# Antibody mutations at the surface of a bacterial DUF4357 protein

Target, a bacterial DUF4357 domain-containing protein: ITDAEGQVLLGNKPENTDSKVIHFTYSIFEATARAVYKPSDGTWTVIAGSTALNRHMVIMDNGVVLRRRRYLAEGRMRLREDGLLEYVQNIVYNSPTTAAQDIVGGARNGWTSWVDSEGNLARIYKPESPVVKPRPRTKNKVAEQATE

Starting antibody Fv, heavy and light variable domains: VH: QVQLVQSGAEVKKPGSSVKVSCKASGGKIKGSVIGWVRQAPGQGLEWVGSVVPARDKANYARKFQGRVTITADKSSNIAYMELTSLRFEDTAVYYCAREGASNDRRSPRGYSDSTFVWGQGTTVTVSS VL: QSALTQPPSASGSPGQSVTISCTGTYNYGGYANFISWYQQHAGKVPKLMIFEVSGRPSGVPDRFSGSKSGNTASLTVSGLQAEDEADYYCSSSDESTDREVFGGGTKLTVL

This is the structural model for those sequences.
Amino acid sequence: ITDAEGQVLLGNKPENTDSKVIHFTYSIFEATARAVYKPSDGTWTVIAGSTALNRHMVIMDNGVVLRRRRYLAEGRMRLREDGLLEYVQNIVYNSPTTAAQDIVGGARNGWTSWVDSEGNLARIYKPESPVVKPRPRTKNKVAEQATE
Amino acid sequence: QVQLVQSGAEVKKPGSSVKVSCKASGGKIKGSVIGWVRQAPGQGLEWVGSVVPARDKANYARKFQGRVTITADKSSNIAYMELTSLRFEDTAVYYCAREGASNDRRSPRGYSDSTFVWGQGTTVTVSS
Amino acid sequence: QSALTQPPSASGSPGQSVTISCTGTYNYGGYANFISWYQQHAGKVPKLMIFEVSGRPSGVPDRFSGSKSGNTASLTVSGLQAEDEADYYCSSSDESTDREVFGGGTKLTVL
């Protein structure tokens, strides 16, 4: 998939320092999904044509069920004749974990599910997690930040 | 098949250091995570730490913070764990493990699975 | 406290089902959903049996299953066989800090 300039989806680059996006795949049973990770804004976009398992797991949280039900109702996903769910549109997620969970229909760690074209785990691209400290007066420069 | 081969057994004095190596073959370490787990005689498994070789990023169990250094040499495909200021209770078998991609079982289609590939273990004995 | 509590032992007769629990008193950032289970026979290296609560790696028999309810993850071994006699460890990993902790282990005896 490319934009009008023939580049792979680069997302919204406000400055030219984050021109890169990273492409990932996640295959599980019959399902195959592609996602584009944009480090500059932390978004994970599952690309239209991707497939997901149409099942629920006993431990699946209501978020996966409710999100996929909504996407089906809105026509952003459809049920295929082979029993898989299909992304009709690109869907943007704020984490690889939420994206992977919608693909498998259950709990998953997205940082160890998505792999790039060389087979590297998404985890090697994971940004440093912010540390939220309860306030020692002498703490180092630690700042509260948005979650992934 | 990724395989992990660890360095040989070590006998060390209290207060000294040990550096255990973990060489991967059949696959590269730079795209994965290498973890270190130890097991004292007759005891359970204890996580020591891990490294993400591509980023030179290590994480350690709080118990070992300040005494352990976990590193990786992507060019030689070897991970290392160094433990300093050794004590008698550091006597244990030290394992390295490589995390694969998280997949449910899918055979025989050749999918990667999330099997931790384990090294054979390195016995470290701390004695005077 | 980031402790995982397992019963120290469990037992069953061949053909029965046995369930081993793993209860967290606190998990790192609420990611108990990433519970794994390892099997270790005496003198052998550990083997991953279940990842991320219920995922089963290639080569692990279907009679091993994982589940979770609240703060308790469970490993169920159905159709118990003699070779299932081993130590079983749960572990939990924290997605935000990438730290991991093991439970104390459960010795499973096949009667």
């Amino acid at each position: 998939i490319t934009d009008a300039e023939g580049q792979v989806l680069l997302g919204n680059k406000p400055e030219n320092t984050d021109s890169k996006v990273i492409h990932f795949t996640y295959s599980i049973f019959e399902a195959t999904a592609r996602a584009v990770y944009k480090p500059s804004d932390g978004t994970w976009t599952v690309i239209a044509g991707s497939t997901a398992l149409n099942r629920h797991m006993v431990i699946m949280d209501n978020g996966v069920v409710l999100r996929r039900r909504r996407y089906l109702a809105e026509g952003r996903m459809r049920l295929r004749e082979d029993g898989l769910l299909e992304y009709v549109q690109n869907i943007v997620y704020n984490s690889p974990t939420t994206a992977a969970q919608d693909i498998v229909g259950g709990a998953r760690n997205g940082w160890t599910s998505w792999v790039d074209s060389e087979g590297n785990l998404a985890r090697i691209y994971k940004p440093e997690s912010p540390v939220v400290k309860p306030r020692p007066r002498t703490k180092n420069k630690v700042a509260e930040q948005a979650t992934e | 098949q990724v395989q992990l081969v660890q360095s040989g057994a070590e006998v060390k004095k209290p207060g000294s250091s040990v550096k255990v190596s973990c060489k991967a073959s059949g696959g590269k370490i730079k795209g994965s995570v290498i973890g270190w787990v130890r097991q004292a005689p007759g005891q359970g498994l204890e996580w020591v730490g891990s490294v993400v070789p591509a980023r030179d990023k290590a994480n350690y169990a709080r118990k070992f913070q300040g005494r352990v250094t976990i590193t990786a040499d992507k060019s030689s495909n070897i991970a290392y764990m160094e433990l300093t200021s050794l004590r008698f209770e550091d006597t244990a078998v030290y394992y390295c493990a490589r995390e694969g991609a998280s997949n449910d079982r899918r055979s025989p289609r050749g999918y990667s699975d999330s099997t931790f590939v384990w090294g054979q273990g390195t016995t470290v004995t701390v004695s005077s | 406290q980031s402790a995982l509590t397992q019963p120290p032992s469990a037992s069953g007769s061949p053909g029965q089902s046995v369930t081993i629990s793993c209860t967290g008193t606190y998990n790192y950032g609420g990611y108990a959903n990433f519970i794994s289970w390892y099997q270790q026979h005496a003198g052998k290296v550990p083997k991953l049996m279940i990842f991320e609560v219920s995922g089963r790696p290639s080569g692990v028999p279907d009679r091993f299953s994982g589940s979770k309810s609240g703060n308790t993850a469970s490993l169920t071994v159905s159709g118990l066989q003699a070779e299932d006699e081993a130590d079983y460890y749960c572990s939990s990993s924290d997605e935000s800090t990438d730290r991991e902790v093991f439970g104390g282990g459960t010795k499973l005896t096949v009667l």

The site includes the target's helical R123 and I124, the neighboring L121 and K126, a loop from A107 to S113, and a strand around S27. At the start, heavy-chain E99 and light-chain D98 form salt bridges with target R123, and heavy-chain CDR-H2 rests against target I124. Light-chain F34 and E52 cover target R108 and N109.

Every structure here, and every gain, loss or tie in binding, comes from computation rather than measurement. Residues are numbered sequentially along each chain. Each design is built on, and compared with, the best one so far, called the parent sequence.

## CDR-H3 and nearby light-chain positions

Q: Is predicted binding stronger or weaker with heavy-chain G100E/N103V and light-chain D98E?

A: Much weaker. In the parent sequence, heavy-chain G100 grazes target T112 and L121, and heavy-chain N103 grazes target Y26 and S27. Light-chain D98 forms salt bridges with target R123 and K126. Glutamate keeps that charge but reaches farther, which may spoil the geometry. The design has no reliable pose, so its contacts cannot identify the cause.

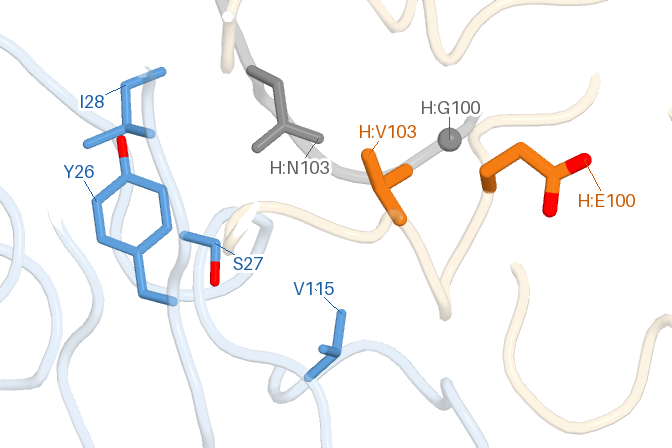
Heavy-chain N103V and G100E are laid onto the parent's pose near target Y26, S27, I28 and V115, with old side chains gray, new ones orange and target residues blue. In every panel, a dashed line is a polar contact in that particular model; the discussion ignores those that don't recur across predictions.

Q: Is the design with heavy-chain G100L/R105W and light-chain F51Y predicted to be the better binder?

A: No, it is predicted to be far worse. Heavy-chain R105 had no stable contact to lose, and light-chain F51, in the framework, only brushed target R108. No dependable pose emerges. Heavy-chain G100 is again replaced, raising the possibility that the loop needs glycine's small size or flexibility.

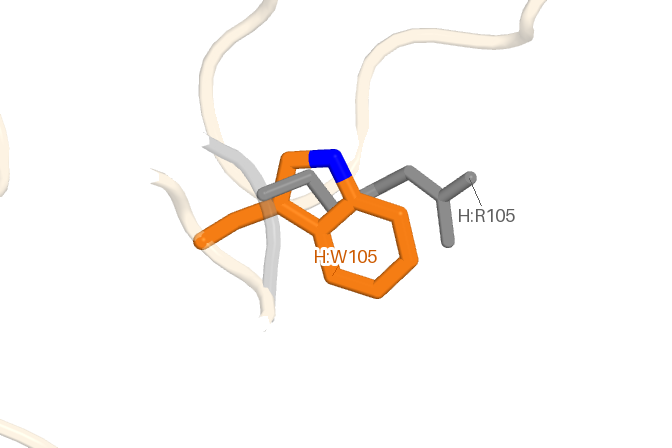
Heavy-chain R105W is shown, with no target residue near enough to be drawn.

Q: Would heavy-chain G100D/D104T/R105N with light-chain S96L be expected to bind better or worse than the parent sequence?

A: Far worse. Heavy-chain D104 and R105 had no consistent hold on the target, while the backbone of light-chain S96 hydrogen-bonded to target S129. The new complex cannot be placed with confidence. Suspicion of heavy-chain position 100 grows, though the accompanying mutations could also be responsible.

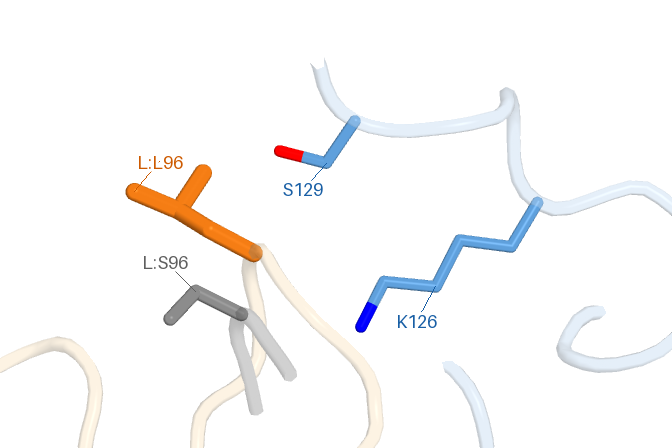
Light-chain S96L is shown beside target K126 and S129.

## Contacts around the target's R123 helix and R108 loop

Q: How does heavy-chain G31E/V52F/R55W/K57N change predicted affinity?

A: It probably lowers it sharply. In the parent's heavy chain, G31 makes a backbone-to-backbone hydrogen bond with target L121, and V52 and R55 lie against target I124. Heavy-chain R55 also bonds to the backbone of target K126, and heavy-chain K57 skims target E128. Large aromatic rings might crowd the helix, but there is no trustworthy pose to check.

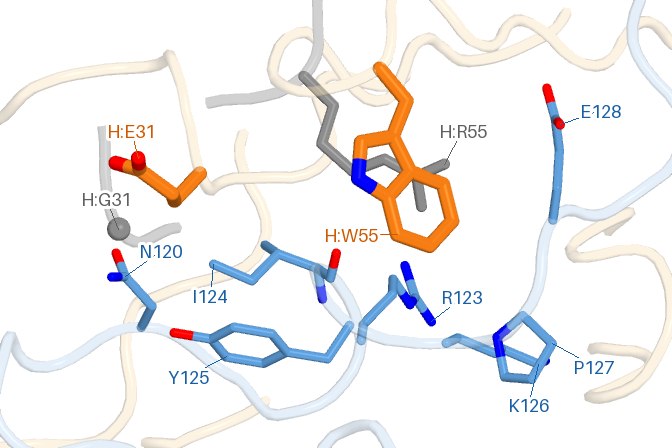
Heavy-chain R55W and G31E are shown with target N120 and the stretch from R123 to E128.

Q: Does light-chain E52G/E95Q/D98Y do anything to predicted binding?

A: Yes, it weakens it greatly. Light-chain E52 lay against target R108 and N109 and hydrogen-bonded to target N109 and T112. Light-chain E95 bonded to target T97 and W111, and light-chain D98 paired with target R123 and K126. The pose becomes uncertain. Stripping these negative charges from a surface that faces arginine and lysine is a plausible cause.

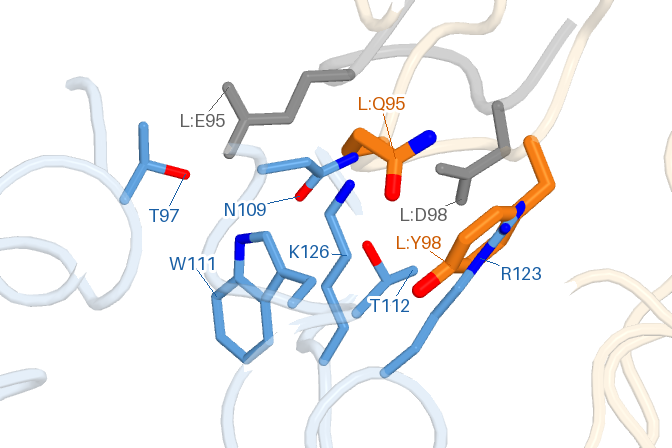
Light-chain E95Q and D98Y are laid onto the parent's pose near target T97, W111, R123 and K126.

Q: Which word fits the predicted binding of light-chain F34L/V53L/S96N: stronger or weaker?

A: Weaker. Light-chain F34 rested on target R108 and N109, light-chain V53 had no regular contact, and light-chain S96 bonded to target S129. Leucine is hydrophobic but lacks the flat aromatic face that suits arginine and asparagine side chains. That may matter, although no firm pose is available to support it.

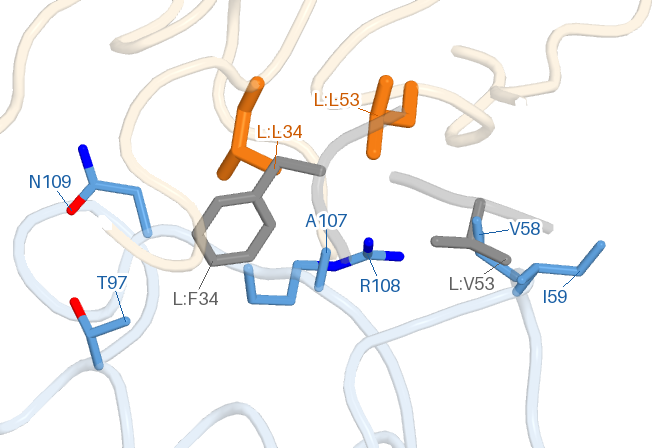
Light-chain F34L and V53L are shown near target V58, T97, A107, R108 and N109.

Q: Is heavy-chain V52L/G100M with light-chain E52V predicted to improve on the parent sequence?

A: No, it is predicted to be much worse. Valine cannot make the side-chain hydrogen bonds that light-chain E52 offered target N109 and T112. Heavy-chain V52 also grows beside target I124, and heavy-chain G100 gains a long side chain. Without a settled pose, these possible costs cannot be separated.

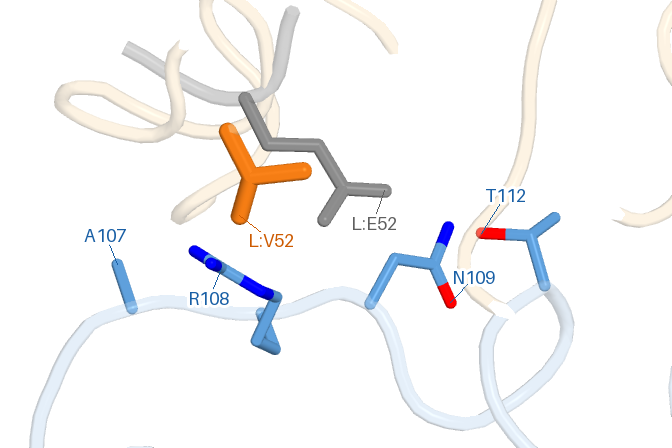
Light-chain E52V is shown with target A107, R108, N109 and T112.

Q: Would heavy-chain G31S/R105K with light-chain F34V be modelled as a better or worse binder than the parent sequence?

A: Far worse, again with no reliable pose. Heavy-chain R105K keeps the charge at a position without a stable contact. Heavy-chain G31S could restrict the backbone that bonds to target L121, and light-chain F34V removes the ring from target R108 and N109. Both designs lacking that ring fare poorly, though neither tests it alone.

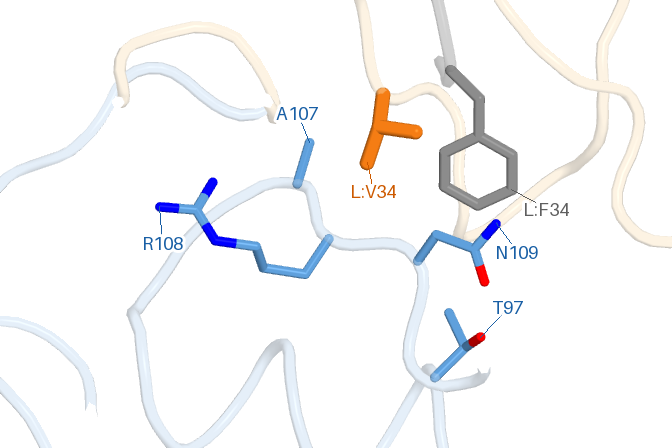
Light-chain F34V is shown near target T97, A107, R108 and N109.

## The rim of the site and the heavy-chain loops

Q: How does heavy-chain V33L/S102T/P108S with light-chain V53D affect computed affinity?

A: It probably raises it, and this design becomes the parent sequence. Heavy-chain S102 only grazed the target, whereas T102 sits against target T112 and hydrogen-bonds to its backbone and to target S113. Threonine keeps the hydroxyl and adds a methyl group, which may help seat the loop. Heavy-chain L33 maintains packing on target R123, light-chain D53 newly meets target A107, and heavy-chain position 108 still has no lasting contact.

The pose shifts, bringing heavy-chain S32 and E99 against target L121 while heavy-chain Y111 leaves target I28. The gain belongs to the mutations as a group.

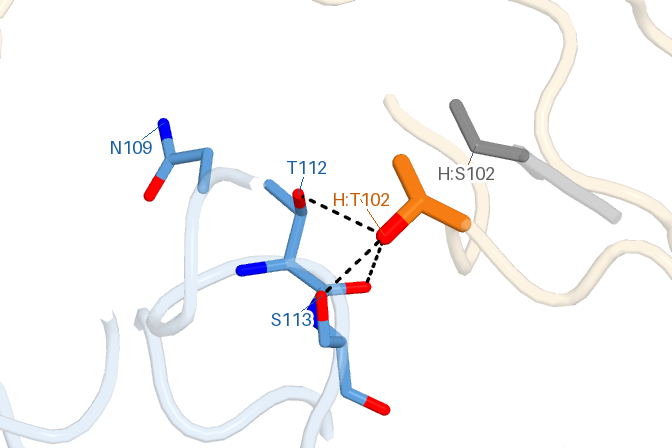
Heavy-chain S102T is shown with target N109, T112 and S113.

Q: Does heavy-chain K30M with light-chain A32H/D94L make any difference to predicted binding?

A: Not really; it is about neutral, and the parent sequence stays. Heavy-chain M30 brushes target I124, as the lysine did, and also target N120. Light-chain H32 just reaches target Q101 and A107, and light-chain position 94 remains without a stable partner. Heavy-chain V52 loses its packing on target R123. The mutated positions seem too peripheral to matter much.

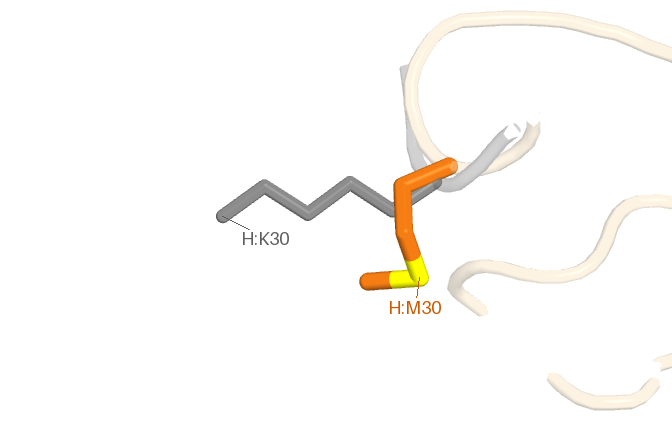
Heavy-chain K30M is shown, with no target residue within drawing range.

Q: Is binding computed to be stronger or weaker with heavy-chain N103K and light-chain Y26S/Y31D/D98E?

A: Much weaker. Heavy-chain N103 had come to rest against target S27, where lysine may fit poorly. Neither light-chain tyrosine had a steady contact. Light-chain D98E again lengthens the partner of target R123 and K126, and again the design lacks a credible pose. Both designs carrying it also replace heavy-chain N103, so either position could explain the loss.

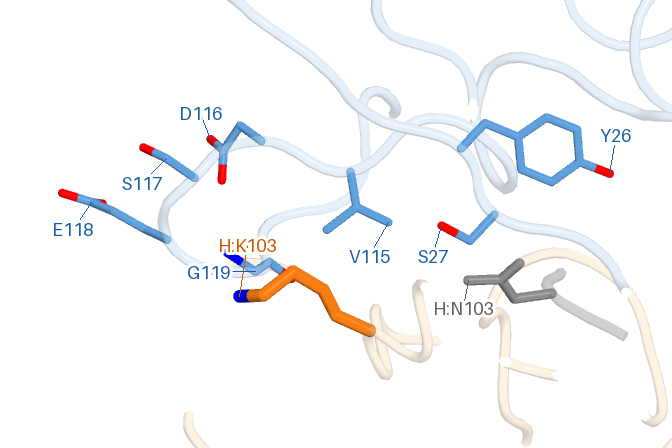
Heavy-chain N103K is laid onto the parent's pose near target Y26, S27 and V115 to G119.

Q: Is the design with heavy-chain S32Y/K57R and light-chain G55S predicted to be the better binder?

A: Yes, and it is the new parent sequence. Heavy-chain Y32 keeps the contact with target L121, offering that leucine a broader surface. Heavy-chain R57 packs against target E128, which lysine only skimmed, though it also nears the like charges of target R123 and K126. Light-chain S55 hydrogen-bonds to target R108, which the glycine merely brushed.

Elsewhere in the heavy chain, A101 meets target L121, N103 meets target V115, and D104 pairs backbones with target S27. These gains appear to outweigh the lost contacts of heavy-chain G31 with target L121, heavy-chain V52 with target I124, and heavy-chain E99 with target T112.

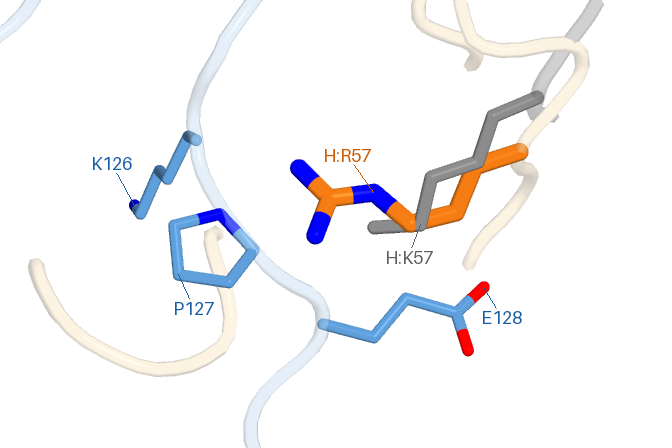
Heavy-chain K57R is shown with target K126, P127 and E128.

Q: Would heavy-chain R55I/A101S with light-chain Y31S be expected to bind better or worse than the parent sequence?

A: Better, so these mutations are carried forward. Heavy-chain I55 still packs on target I124, a natural hydrophobic match, and heavy-chain R57 takes over the bond to the backbone of target K126. Dropping an arginine here may also ease repulsion. Heavy-chain position 101 trades packing on target L121 for a hydrogen bond to the backbone of target T112. Light-chain position 31 has no regular contact before or after.

As the pose shifts, heavy-chain T102 swaps its bonds with target T112 and S113 for one with target Y26, and heavy-chain R105 settles against target V115. No single mutation can claim the gain.

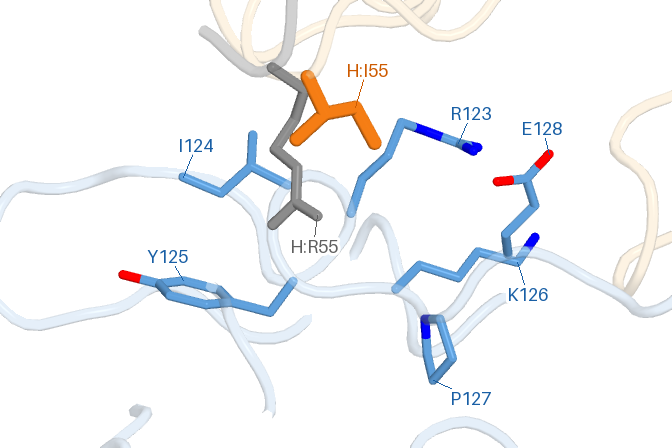
Heavy-chain R55I is shown beside target R123 to E128, including I124 and K126.

Q: How does heavy-chain L33F/T102V with light-chain S96R change modelled affinity?

A: It probably lowers it a great deal, and the mutations are not kept. Heavy-chain T102 bonded to target Y26 and packed on target R108. Valine, similar in shape but without a hydroxyl, holds neither. Light-chain R96 lies against target P130 instead of bonding to target K126 and S129, while heavy-chain F33 still packs on target R123.

The pose moves, and heavy-chain S101 loses its bond to target T112, while heavy-chain N103 lets go of target T25 and Y26. The loss of these polar contacts is a likely explanation.

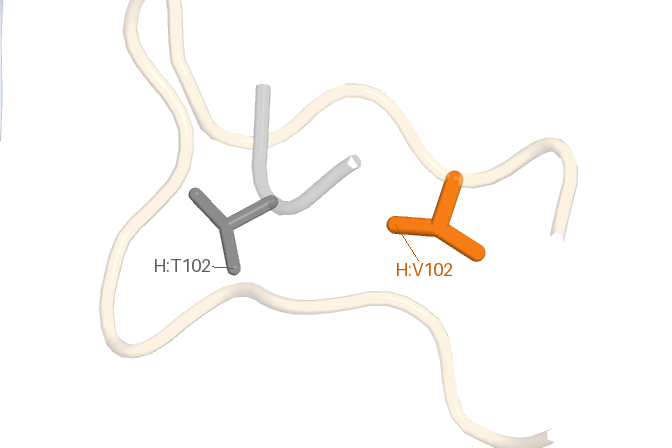
Heavy-chain T102V is shown with the old binder laid onto the new pose, where no target residue is close enough to be drawn.

## The whole interface

The best design combines heavy-chain S32Y/V33L/R55I/K57R/A101S/S102T/P108S with light-chain Y31S/V53D/G55S. It has a confidently modelled interface and is predicted to bind far better than the starting antibody.

Final sequence: VH: QVQLVQSGAEVKKPGSSVKVSCKASGGKIKGYLIGWVRQAPGQGLEWVGSVVPAIDRANYARKFQGRVTITADKSSNIAYMELTSLRFEDTAVYYCAREGSTNDRRSSRGYSDSTFVWGQGTTVTVSS VL: QSALTQPPSASGSPGQSVTISCTGTYNYGGSANFISWYQQHAGKVPKLMIFEDSSRPSGVPDRFSGSKSGNTASLTVSGLQAEDEADYYCSSSDESTDREVFGGGTKLTVL

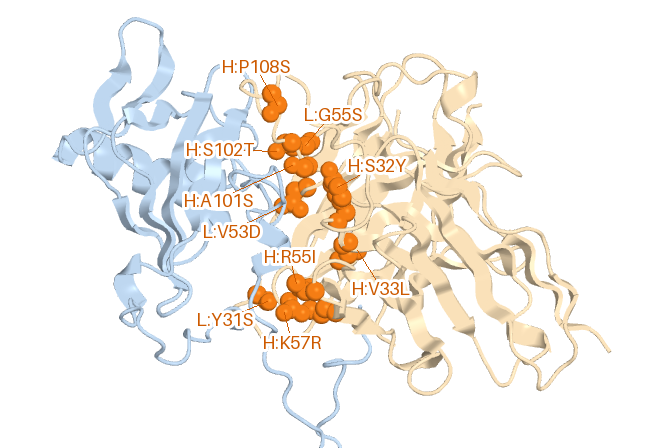
The whole final complex is shown with the target pale blue, the binder pale orange, and side chains that differ from the start as orange spheres.

The predictions favor acidic side chains facing the target's basic ones: heavy-chain E99 at target R123, light-chain D98 at target R123 and K126, and light-chain E52 at target R108. Light-chain E95 adds hydrogen bonds to target T97 and W111.

They also favor nonpolar packing, with heavy-chain Y32 on target L121, heavy-chain L33 and V52 along target R123, heavy-chain A54 and I55 on target I124, and the light-chain F34 ring over target R108 and N109. Heavy-chain R57 reaches target K126 and E128.

Small polar side chains suit the rest. Heavy-chain S101, T102, N103 and D104 engage the target's T25–S27 strand and its T112 and S113, while light-chain S55 and S96 bond to target R108 and S129, respectively.

The predictions argue against replacing heavy-chain G100 or N103, losing the hydroxyl of heavy-chain T102, or altering light-chain F34, E52, E95, S96 or D98. Each caution rests on combined mutations, so the cost of any one alone remains uncertain.